The starting design was an antibody Fv directed at a CULT domain-containing protein from an Acidobacteriota bacterium, and it sat across a patch of strands and adjoining loops. All structures and effects on binding described here were computed with a model rather than measured.

Target sequence: MIVDQTGGFNVFLLMKGNRKSEKDELSVSNQDCEIEKNERRLYCSSCRFPITFMEARSEINGKSSYTFFNPHGLVFDIQCFATADGCSVRGRPVDEFSWFPGYRWQVCICGRCHKHLGWFFSGLSTGFFGLIMRELSR

Starting design: VH: QVQLQESGAELVRPGASVKLSCKASGYTDDAYIMNWVKQRPGQGLEWIGNIIIEVGDTNYNQKFKDKATLTVDKSSNTAYIQLSSPTSEDSAVYYCTRIRNGRYYWGQGTTLTVSA VL: DIQLTQSPALMSASPGEKVTMTCSASSSVYNMYWYQQKPRSSPKPWIYLTDKLDSGVPARFSGSGSGTSYSLTISSMEAEDAATYYCQQDKDGIPTFGGGTKLELK

The predicted pose of the binder on its target:
């Protein structure tokens, strides 16, 4: 979340290494992907609407997981996804207080229950979803 | 708890612009969307439009696009609807409503009367 | 916009009767919401996410449906159930409402 009139707030970018990241999950074959995509879905924690899947994770600046603070001091642990078909992206792109330099953001909500799930970040040639991990569940 | 408090009843002459408010409390630190709904006496419910509180971006029912202007004051969590050039057709109860976790919460409604 | 058609527009039921009213959408939606409204009162949330009862709603009410076809059922009509019921959907963040079913006590 970005606040455009807070001039006095500092946004601290915390880069947390995820010791239990995707390195331990390197065994999926091409023939098994369709079945394992269904088994590896990520759902809205409030209403169980399917949002994305583990194979849609992507790296931005060499990392797929980030911990950020907003101007009000709220902590967001997010993961980056190339796609999130269960999200509804709302509003025009905004660059104020973007956590990713060069990217503008739009609010993402659950397509079913409208829970705030994170943001869609759009750059010059790429876009990705930064989704709040506590709002998703297997 | 989500609570929505709307402004009080208004009586206006035709053509006199009017602005109604809806102050939200409870769970306002998340991004959320405020909807506005119109109900004329003895009639059904019509969605006017909505606004994303965090950014002020709006969507309008095409019927109301030239009638209603939705705005927000983020610091007070207050959404506004301004009605331009009111006529007797604009006499109605105006509700604000917010969804959270699949459940809608409604304000008490503001009655607008446009004198004939 | 997704149009919702409620049927019937008007119905009557005696105490104890089973009541079913329908809401049809012009294209598929993810959920249906239902509201109860009595004269001179604001709409009250009644059923959310298709089949979940809002706070204080009696257990004789139920909701069901999927896709384009949804319904509200009262298993045994009571006098206080006389009201107008509206359905509402919100696919893609754009709500629309049905025209209402007025339920009268016979």
């Amino acid at each position: 979340m970005i606040v455009d009139q807070t001039g006095g707030f500092n946004v601290f970018l915390l880069m947390k290494g995820n010791r239990k990241s995707e390195k331990d999950e390197l065994s999926v074959s091409n023939q098994d992907c369709e079945i394992e995509k269904n088994e590896r879905r990520l759902y809205c924690s409030s209403c169980r609407f399917p949002i994305t899947f583990m194979e849609a994770r992507s790296e931005i600046n060499g990392k797929s997981s980030y911990t950020f603070f907003n101007p009000h001091g709220l902590v967001f642990d997010i993961q980056c996804f190339a796609t999130a078909d269960g999200c509804s992206v709302r509003g025009r792109p905004v660059d104020e207080f973007s956590w990713f330099p060069g990217y503008r953001w739009q609010v993402c909500i659950c397509g079913r229950c409208h829970k705030h799930l994170g943001w869609f970040f759009s750059g010059l040639s790429t876009g990705f979803f930064g989704l709040i991990m506590r709002e998703l569940s297997r | 708890q989500v609570q929505l408090q709307e402004s009080g009843a208004e009586l206006v002459r035709p053509g006199a612009s009017v602005k109604l408010s809806c102050k939200a409390s409870g769970y306002t630190d998340d991004a959320y969307i405020m909807n506005w709904v119109k109900q004329r006496p003895g009639q059904g419910l019509e969605w006017i439009g909505n606004i994303i509180i965090e950014v002020g971006d709006t969507n309008y029912n095409q019927k109301f696009k030239d009638k209603a202007t939705l705005t927000v004051d983020k610091s007070s969590n207050t959404a506004y609807i301004q009605l331009s050039s009111p006529t007797s057709e604009d006499s109605a109860v105006y509700y604000c409503t917010r969804i959270r976790n699949g459940r809608y919460y409604w304000g008490q409604g503001t009655t607008l009367t446009v004198s004939a | 916009d997704i149009q919702l058609t409620q049927s019937p527009a008007l119905m009557s039921a005696s105490p104890g009767e089973k009541v079913t009213m329908t809401c049809s959408a012009s294209s598929s939606v993810y959920n249906m919401y239902w509201y109860q409204q009595k004269p001179r009162s604001s709409p009250k949330p009644w059923i959310y996410l298709t089949d979940k009862l809002d706070s204080g709603v009696p257990a004789r009410f139920s909701g069901s449906g999927s896709g384009t076809s949804y319904s509200l059922t009262i298993s045994s009509m009571e006098a206080e159930d006389a009201a107008t019921y509206y359905c509402q959907q919100d696919k893609d963040g754009i709500p629309t409402f049905g025209g209402g079913t007025k339920l009268e006590l016979k």

Residues are numbered sequentially along each chain; those of the antibody carry VH or VL, and those of the target have no prefix. The heavy chain covered the strands, with VH D29 against L74, VH A31 against V107 and nearby H116, VH I33 and VH I52 against R90, and VH V55 against W105. VH D57 lay on G91 and formed a salt bridge with R92.

In CDR-H3, VH I99 met H114, VH N101 met S46, and VH G102 shared a backbone hydrogen bond with C113. From the light chain, VL Y30 rested on F49, VL N31 hydrogen-bonded to R112, and VL D90 lay against H114, bonding to it through its own backbone. This design was the first baseline, and a variant replaced the baseline only by outperforming it.

## Design 1

With VH I52V and VH D57Q, computed binding fell sharply. The first mutation shortened the CDR-H2 side chain lying against R90, and the second removed the charge paired with R92. Either could have loosened the hold on these arginines, but the variant could not be placed reliably, so its contacts were unknown.

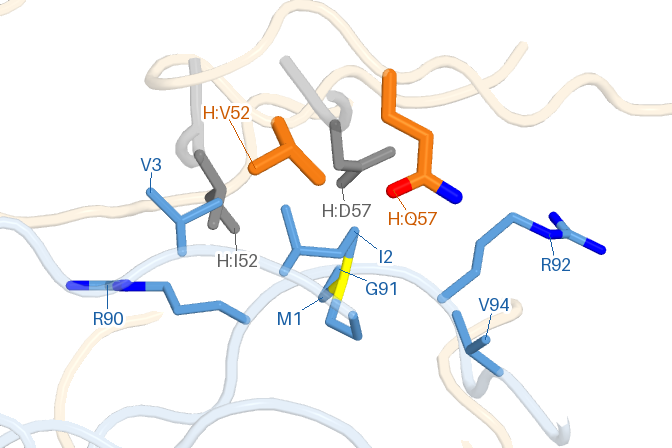
VH I52V and VH D57Q near R90, G91 and R92, with old side chains in gray, new ones in orange and target residues in blue. The close-ups each come from a single predicted structure, whose polar contacts are dashed; the text counts only contacts that most of the models share.

## Design 2

The pair VH A31L and VL N31S outperformed the baseline in silico by a wide margin. VH L31 met V107 and H116, as alanine had, but with a larger nonpolar side chain. VL S31 gave up the hydrogen bonds to R112 and only grazed it. Meanwhile, VL L49 settled against R112 and VL D90 gained a further hydrogen bond to H114, while VH D29 and VH N101 lost their packing with L74 and S46, respectively.

Better filling of the surface at V107, or a better fit around R112, may explain the gain, though the mutations were not tested separately. Both were carried forward.

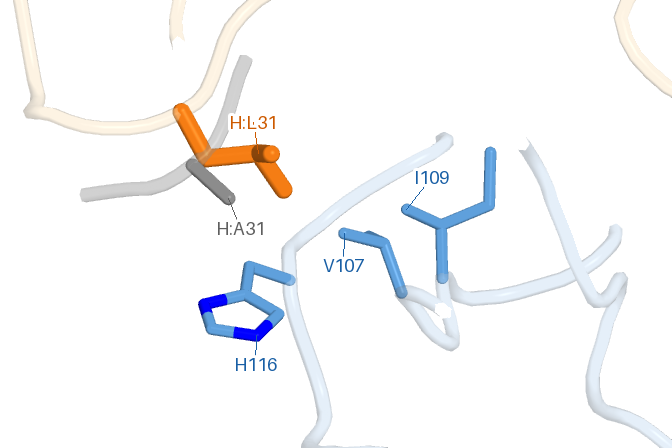
VH A31L beside V107, I109 and H116.

## Design 3

Combining VH I33Y with VH N59P left computed binding about the same. The tyrosine hydrogen-bonded to R90, where isoleucine had only brushed R90 and I109, and VH P59 remained as marginal to R90 as the asparagine had been. VH N50 also bonded to R90, and VH V55 reached G91. These added contacts brought no net benefit, and design 2 remained the baseline.

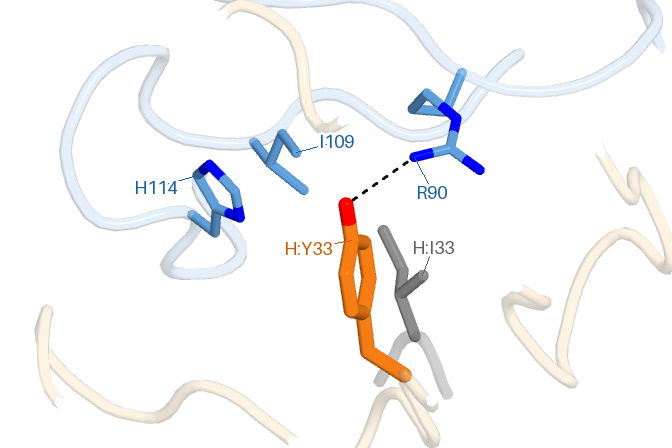
VH I33Y with R90, I109 and H114.

## Design 4

A design carrying VH N101H and VL L49W was predicted to bind far worse. VH N101 had skirted S46, C113 and K115, whereas VL L49, in CDR-L2, had pressed against R112 and C113 and bonded to R112 through its backbone. No dependable complex emerged. Larger rings may have been hard to accommodate beside this target loop.

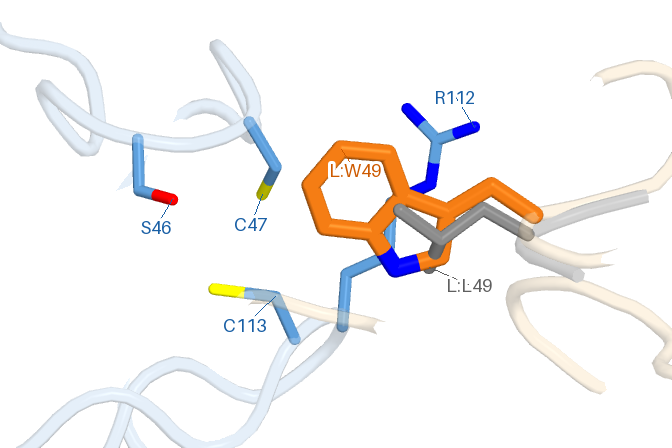
VL L49W near S46, C47, R112 and C113, with the variant laid onto the earlier design's pose.

## Design 5

Computed binding went down with VH I52E and VL D92Y. The glutamate lost the isoleucine's contact with R90 and found no stable partner, while the tyrosine grazed E22 and R90 in place of the aspartate's light contacts with S88 and R90. The antibody shifted, separating VH L31 from H116 and VH V55 from W105, and breaking the backbone bond from VL D90 to H114. An acid introduced near an arginine thus yielded no salt bridge, and the pair was dropped.

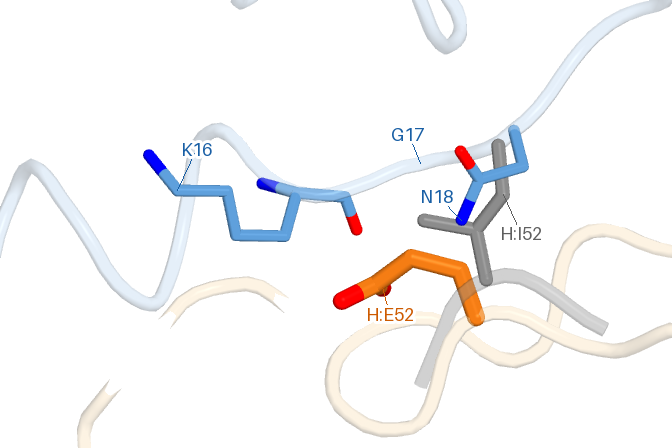
VH I52E with K16, G17 and N18, the old binder laid onto the new pose.

## Design 6

The CDR-L3 mutations VL D90Q and VL D92P underperformed badly in silico. VL D90 had both leaned on H114 and hydrogen-bonded to it, while VL D92 had been peripheral. The longer, neutral glutamine may have disturbed the fit at H114, or proline may have distorted the antibody loop; the modelled complex was too uncertain to tell.

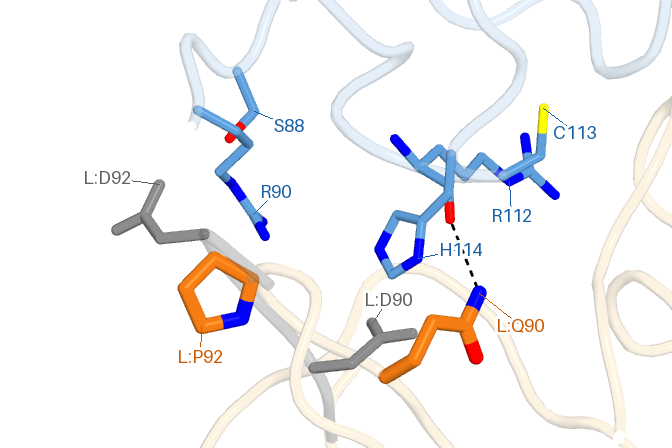
VL D90Q and VL D92P near S88, R90 and H114.

## Design 7

Introducing VH V55T and VL G93R lowered computed binding steeply. Threonine put a hydroxyl where valine had offered a nonpolar surface to W105. Arginine added bulk and positive charge where glycine had just reached R90 and H114, so repulsion from R90 was plausible. Without a trustworthy pose, neither explanation could be checked.

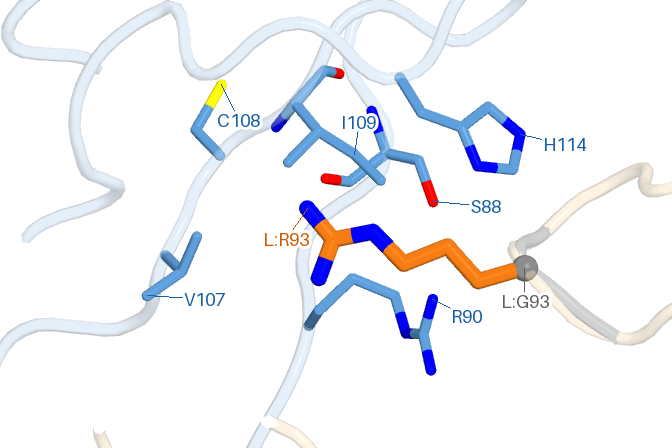
VL G93R near S88, R90, I109 and H114, with the variant laid onto the earlier design's pose.

## Design 8

VH I52L together with VL D90G was predicted to bind much worse. Leucine changed the branching of the side chain against R90, and glycine removed the side chain beside H114, perhaps also making CDR-L3 more flexible. The new contacts could not be established, and design 2 stayed the baseline.

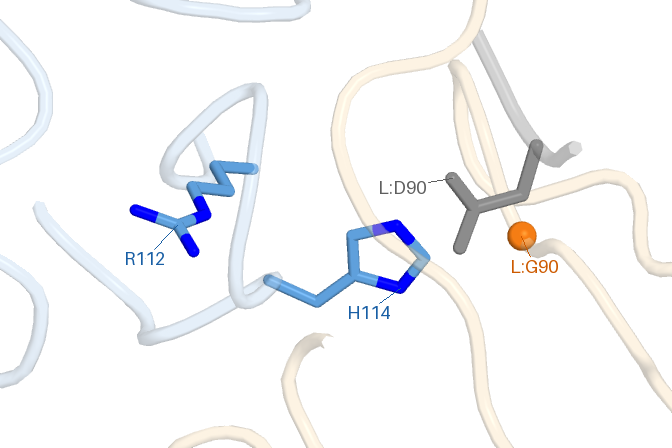
VL D90G beside R112 and H114.

## Design 9

With VH R100D and VH N101S in CDR-H3, computed binding went up. Neither arginine nor aspartate at VH 100 held a lasting contact, and VH S101 skirted S46, C113 and K115 as asparagine had. The gains appeared in CDR-H1, where VH D30 came against F76 and hydrogen-bonded to H116. The effect was presumably indirect, through loop shape or charge. Both mutations entered the baseline.

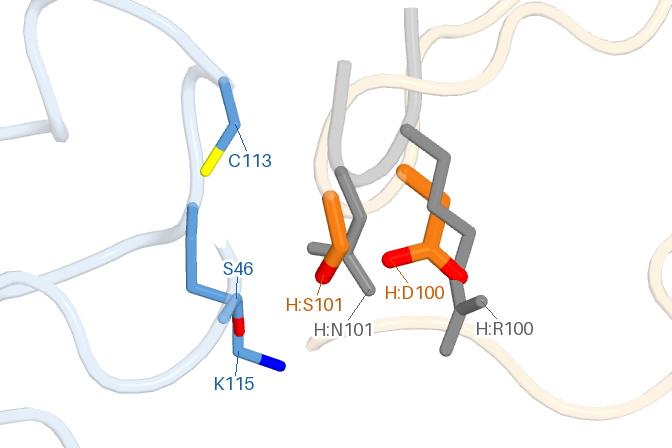
VH R100D and VH N101S with S46, C113 and K115.

## Design 10

The design with VH V55I and VL D92N performed on a par with the baseline in silico. VH I55 exchanged the contact with W105 for one with V94 and bonded to R92 through its backbone. The backbone of VL N92 bonded to R90, which the aspartate had only brushed. Gains and losses appeared to cancel, and neither mutation was kept.

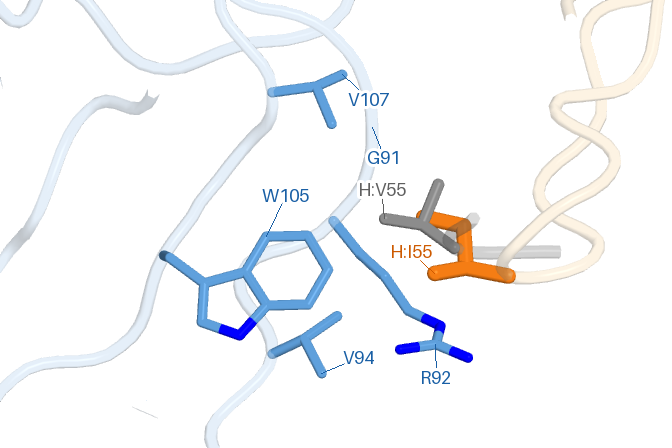
VH V55I among R92, V94 and W105.

## Design 11

VH D30T paired with VL P95V was predicted to bind better. Threonine kept the hydrogen bond to H116 but lost the aspartate's packing against F76 and H116. VL 95 had no persistent target contact as either proline or valine. The contacts therefore did not explain the improvement, and this design became the baseline.

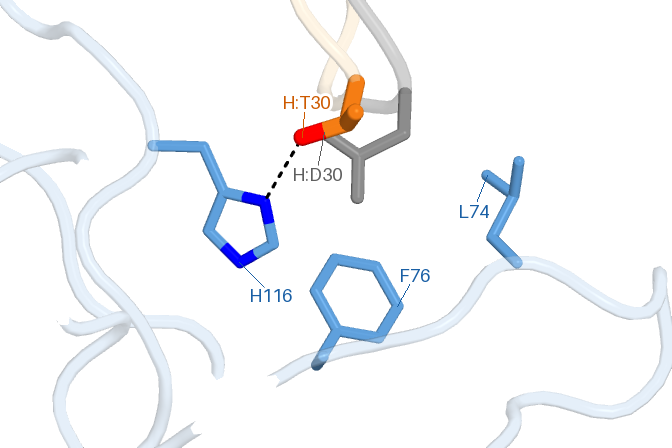
VH D30T near L74, F76 and H116.

## Design 12

Computed binding dropped heavily with VL Y33D and VL L49G. The tyrosine had been at the edge of R112, and the leucine had covered R112 and C113. Replacing both probably stripped away the surface supporting this loop. The new acid evidently did not compensate, although no reliable structure showed where it lay.

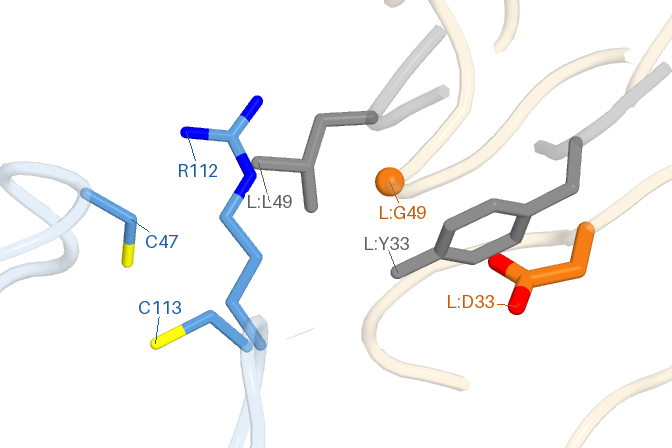
VL Y33D and VL L49G beside C47, R112 and C113.

## Design 13

The combination of VH L31F and VL Y30D strongly underperformed the baseline in silico. Phenylalanine failed to maintain the leucine's contacts with V107 and H116. Aspartate only grazed G111, where tyrosine had spanned F49, G111 and R112. VL D90 also lost its backbone bond to H114. VH D57 regained its salt bridge with R92, which apparently could not offset the loss of packing by both chains.

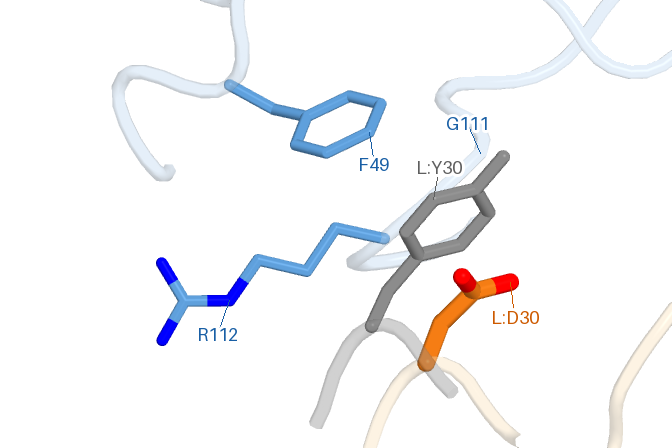
VL Y30D with F49, G111 and R112.

## Design 14

VL Y33A and VL G93E made little difference to computed binding. Alanine gave up a faint contact with R112, while glutamate hydrogen-bonded to S88 and lay along R90, I109 and H114, engaging far more surface than glycine. However, VH D29 and VH T30 lost their hydrogen bonds to H116, possibly cancelling that gain. Design 11 remained the baseline.

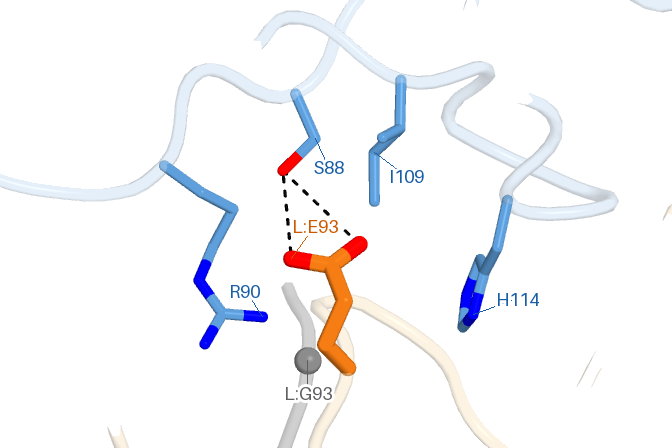
VL G93E among S88, R90, I109 and H114.

## Design 15

With VH D57Y and VL D90I, the antibody was predicted to bind far worse. A bulky ring replaced the aspartate against G91, and a branched nonpolar side chain replaced the one at H114. The model settled on no convincing arrangement. As in designs 6 and 8, the loss of VL D90 was a likely contributor, though it was never isolated.

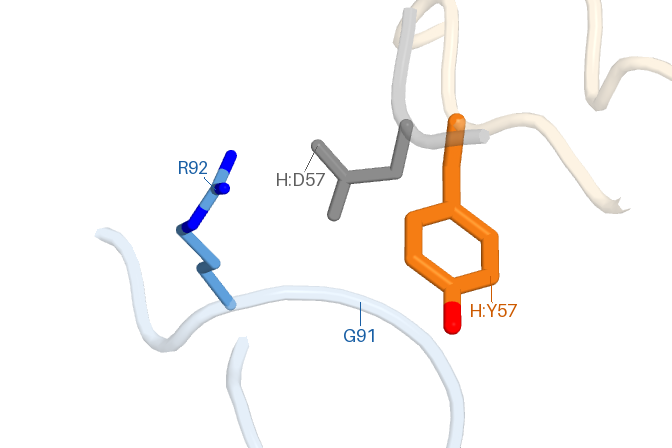
VH D57Y beside G91 and R92.

## Design 16

A large fall in computed binding followed VL L49Y and VL D92G. The aspartate had scarcely reached S88, so replacing the leucine against R112 and C113 seemed the likelier cause. Glycine could also have loosened CDR-L3, and the variant's placement was too doubtful to decide.

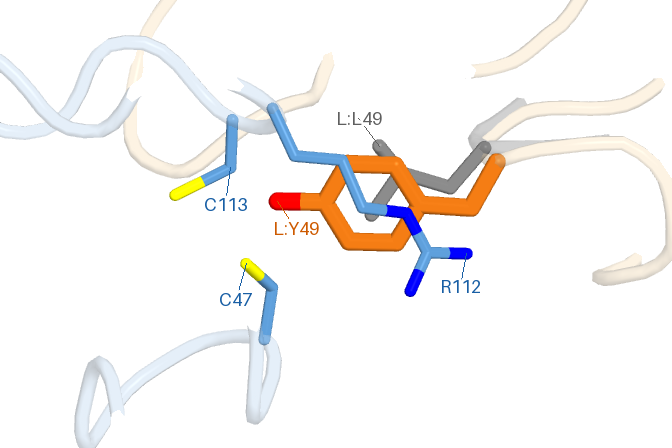
VL L49Y near C47, R112 and C113, with the variant laid onto the earlier design's pose.

## Design 17

VH I33W with VL L49W underperformed severely in silico. VH W33 lay against R90, which isoleucine had only brushed. VL W49 contacted C47 as well as R112 and C113, but lacked the backbone bond to R112. The antibody shifted, and VH D29 lost its bond to the backbone of H116. The large rings seemed to gain local contact at the expense of overall fit.

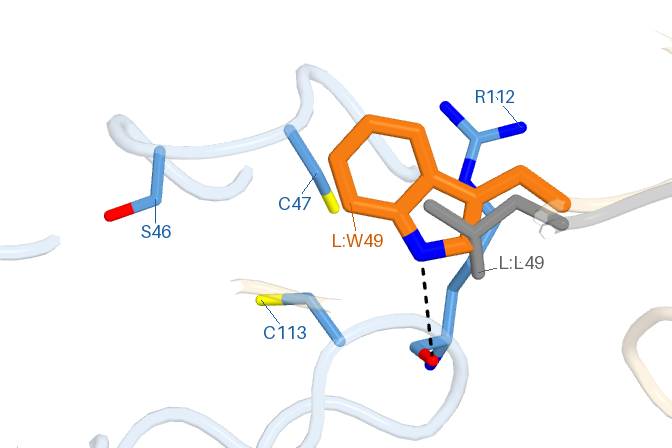
VL L49W with S46, C47, R112 and C113, the old binder laid onto the new pose.

## The resulting interface

Design 11 was the best overall and was predicted to bind far better than the start. It carried VH D30T, VH A31L, VH R100D, VH N101S, VL N31S and VL P95V.

Final design: VH: QVQLQESGAELVRPGASVKLSCKASGYTDTLYIMNWVKQRPGQGLEWIGNIIIEVGDTNYNQKFKDKATLTVDKSSNTAYIQLSSPTSEDSAVYYCTRIDSGRYYWGQGTTLTVSA VL: DIQLTQSPALMSASPGEKVTMTCSASSSVYSMYWYQQKPRSSPKPWIYLTDKLDSGVPARFSGSGSGTSYSLTISSMEAEDAATYYCQQDKDGIVTFGGGTKLELK

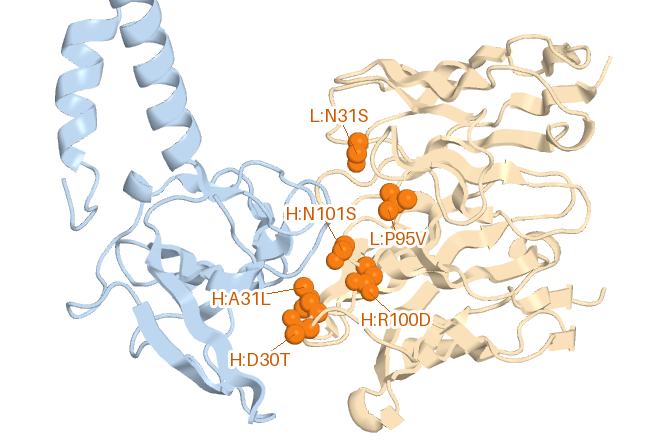
The whole final complex, with the target in pale blue, the binder in pale orange and side chains that differ from the start as orange spheres.

The predictions favored a binder that closely followed the target loop from G111 to H116. On the light chain, this meant an aromatic VL Y30 across F49, G111 and R112, a medium-sized aliphatic VL L49 against R112 and C113, and a short acidic VL D90 at H114. On the heavy chain, nonpolar VH I99 met H114, VH G102 paired with the backbone of C113, VH D29 formed a salt bridge with K115, and a small polar VH T30 bonded to H116. The strands were served by aliphatic side chains: VH L31 at V107, VH I52 at R90 and VH V55 at W105, with VH D57 alongside at G91. Small serines at VL 31 and VH 101 accompanied improvements.

The predictions disfavored designs with an aromatic residue or glycine at VL 49, any tested replacement of VL D90 or VH I52, phenylalanine at VH 31 with aspartate at VL 30, or threonine at VH 55 with arginine at VL 93. Because mutations came in pairs, each positional preference remained an inference. Extra hydrogen bonds around R90 brought no net gain, and the favored designs preserved the central contacts while adjusting the residues around them.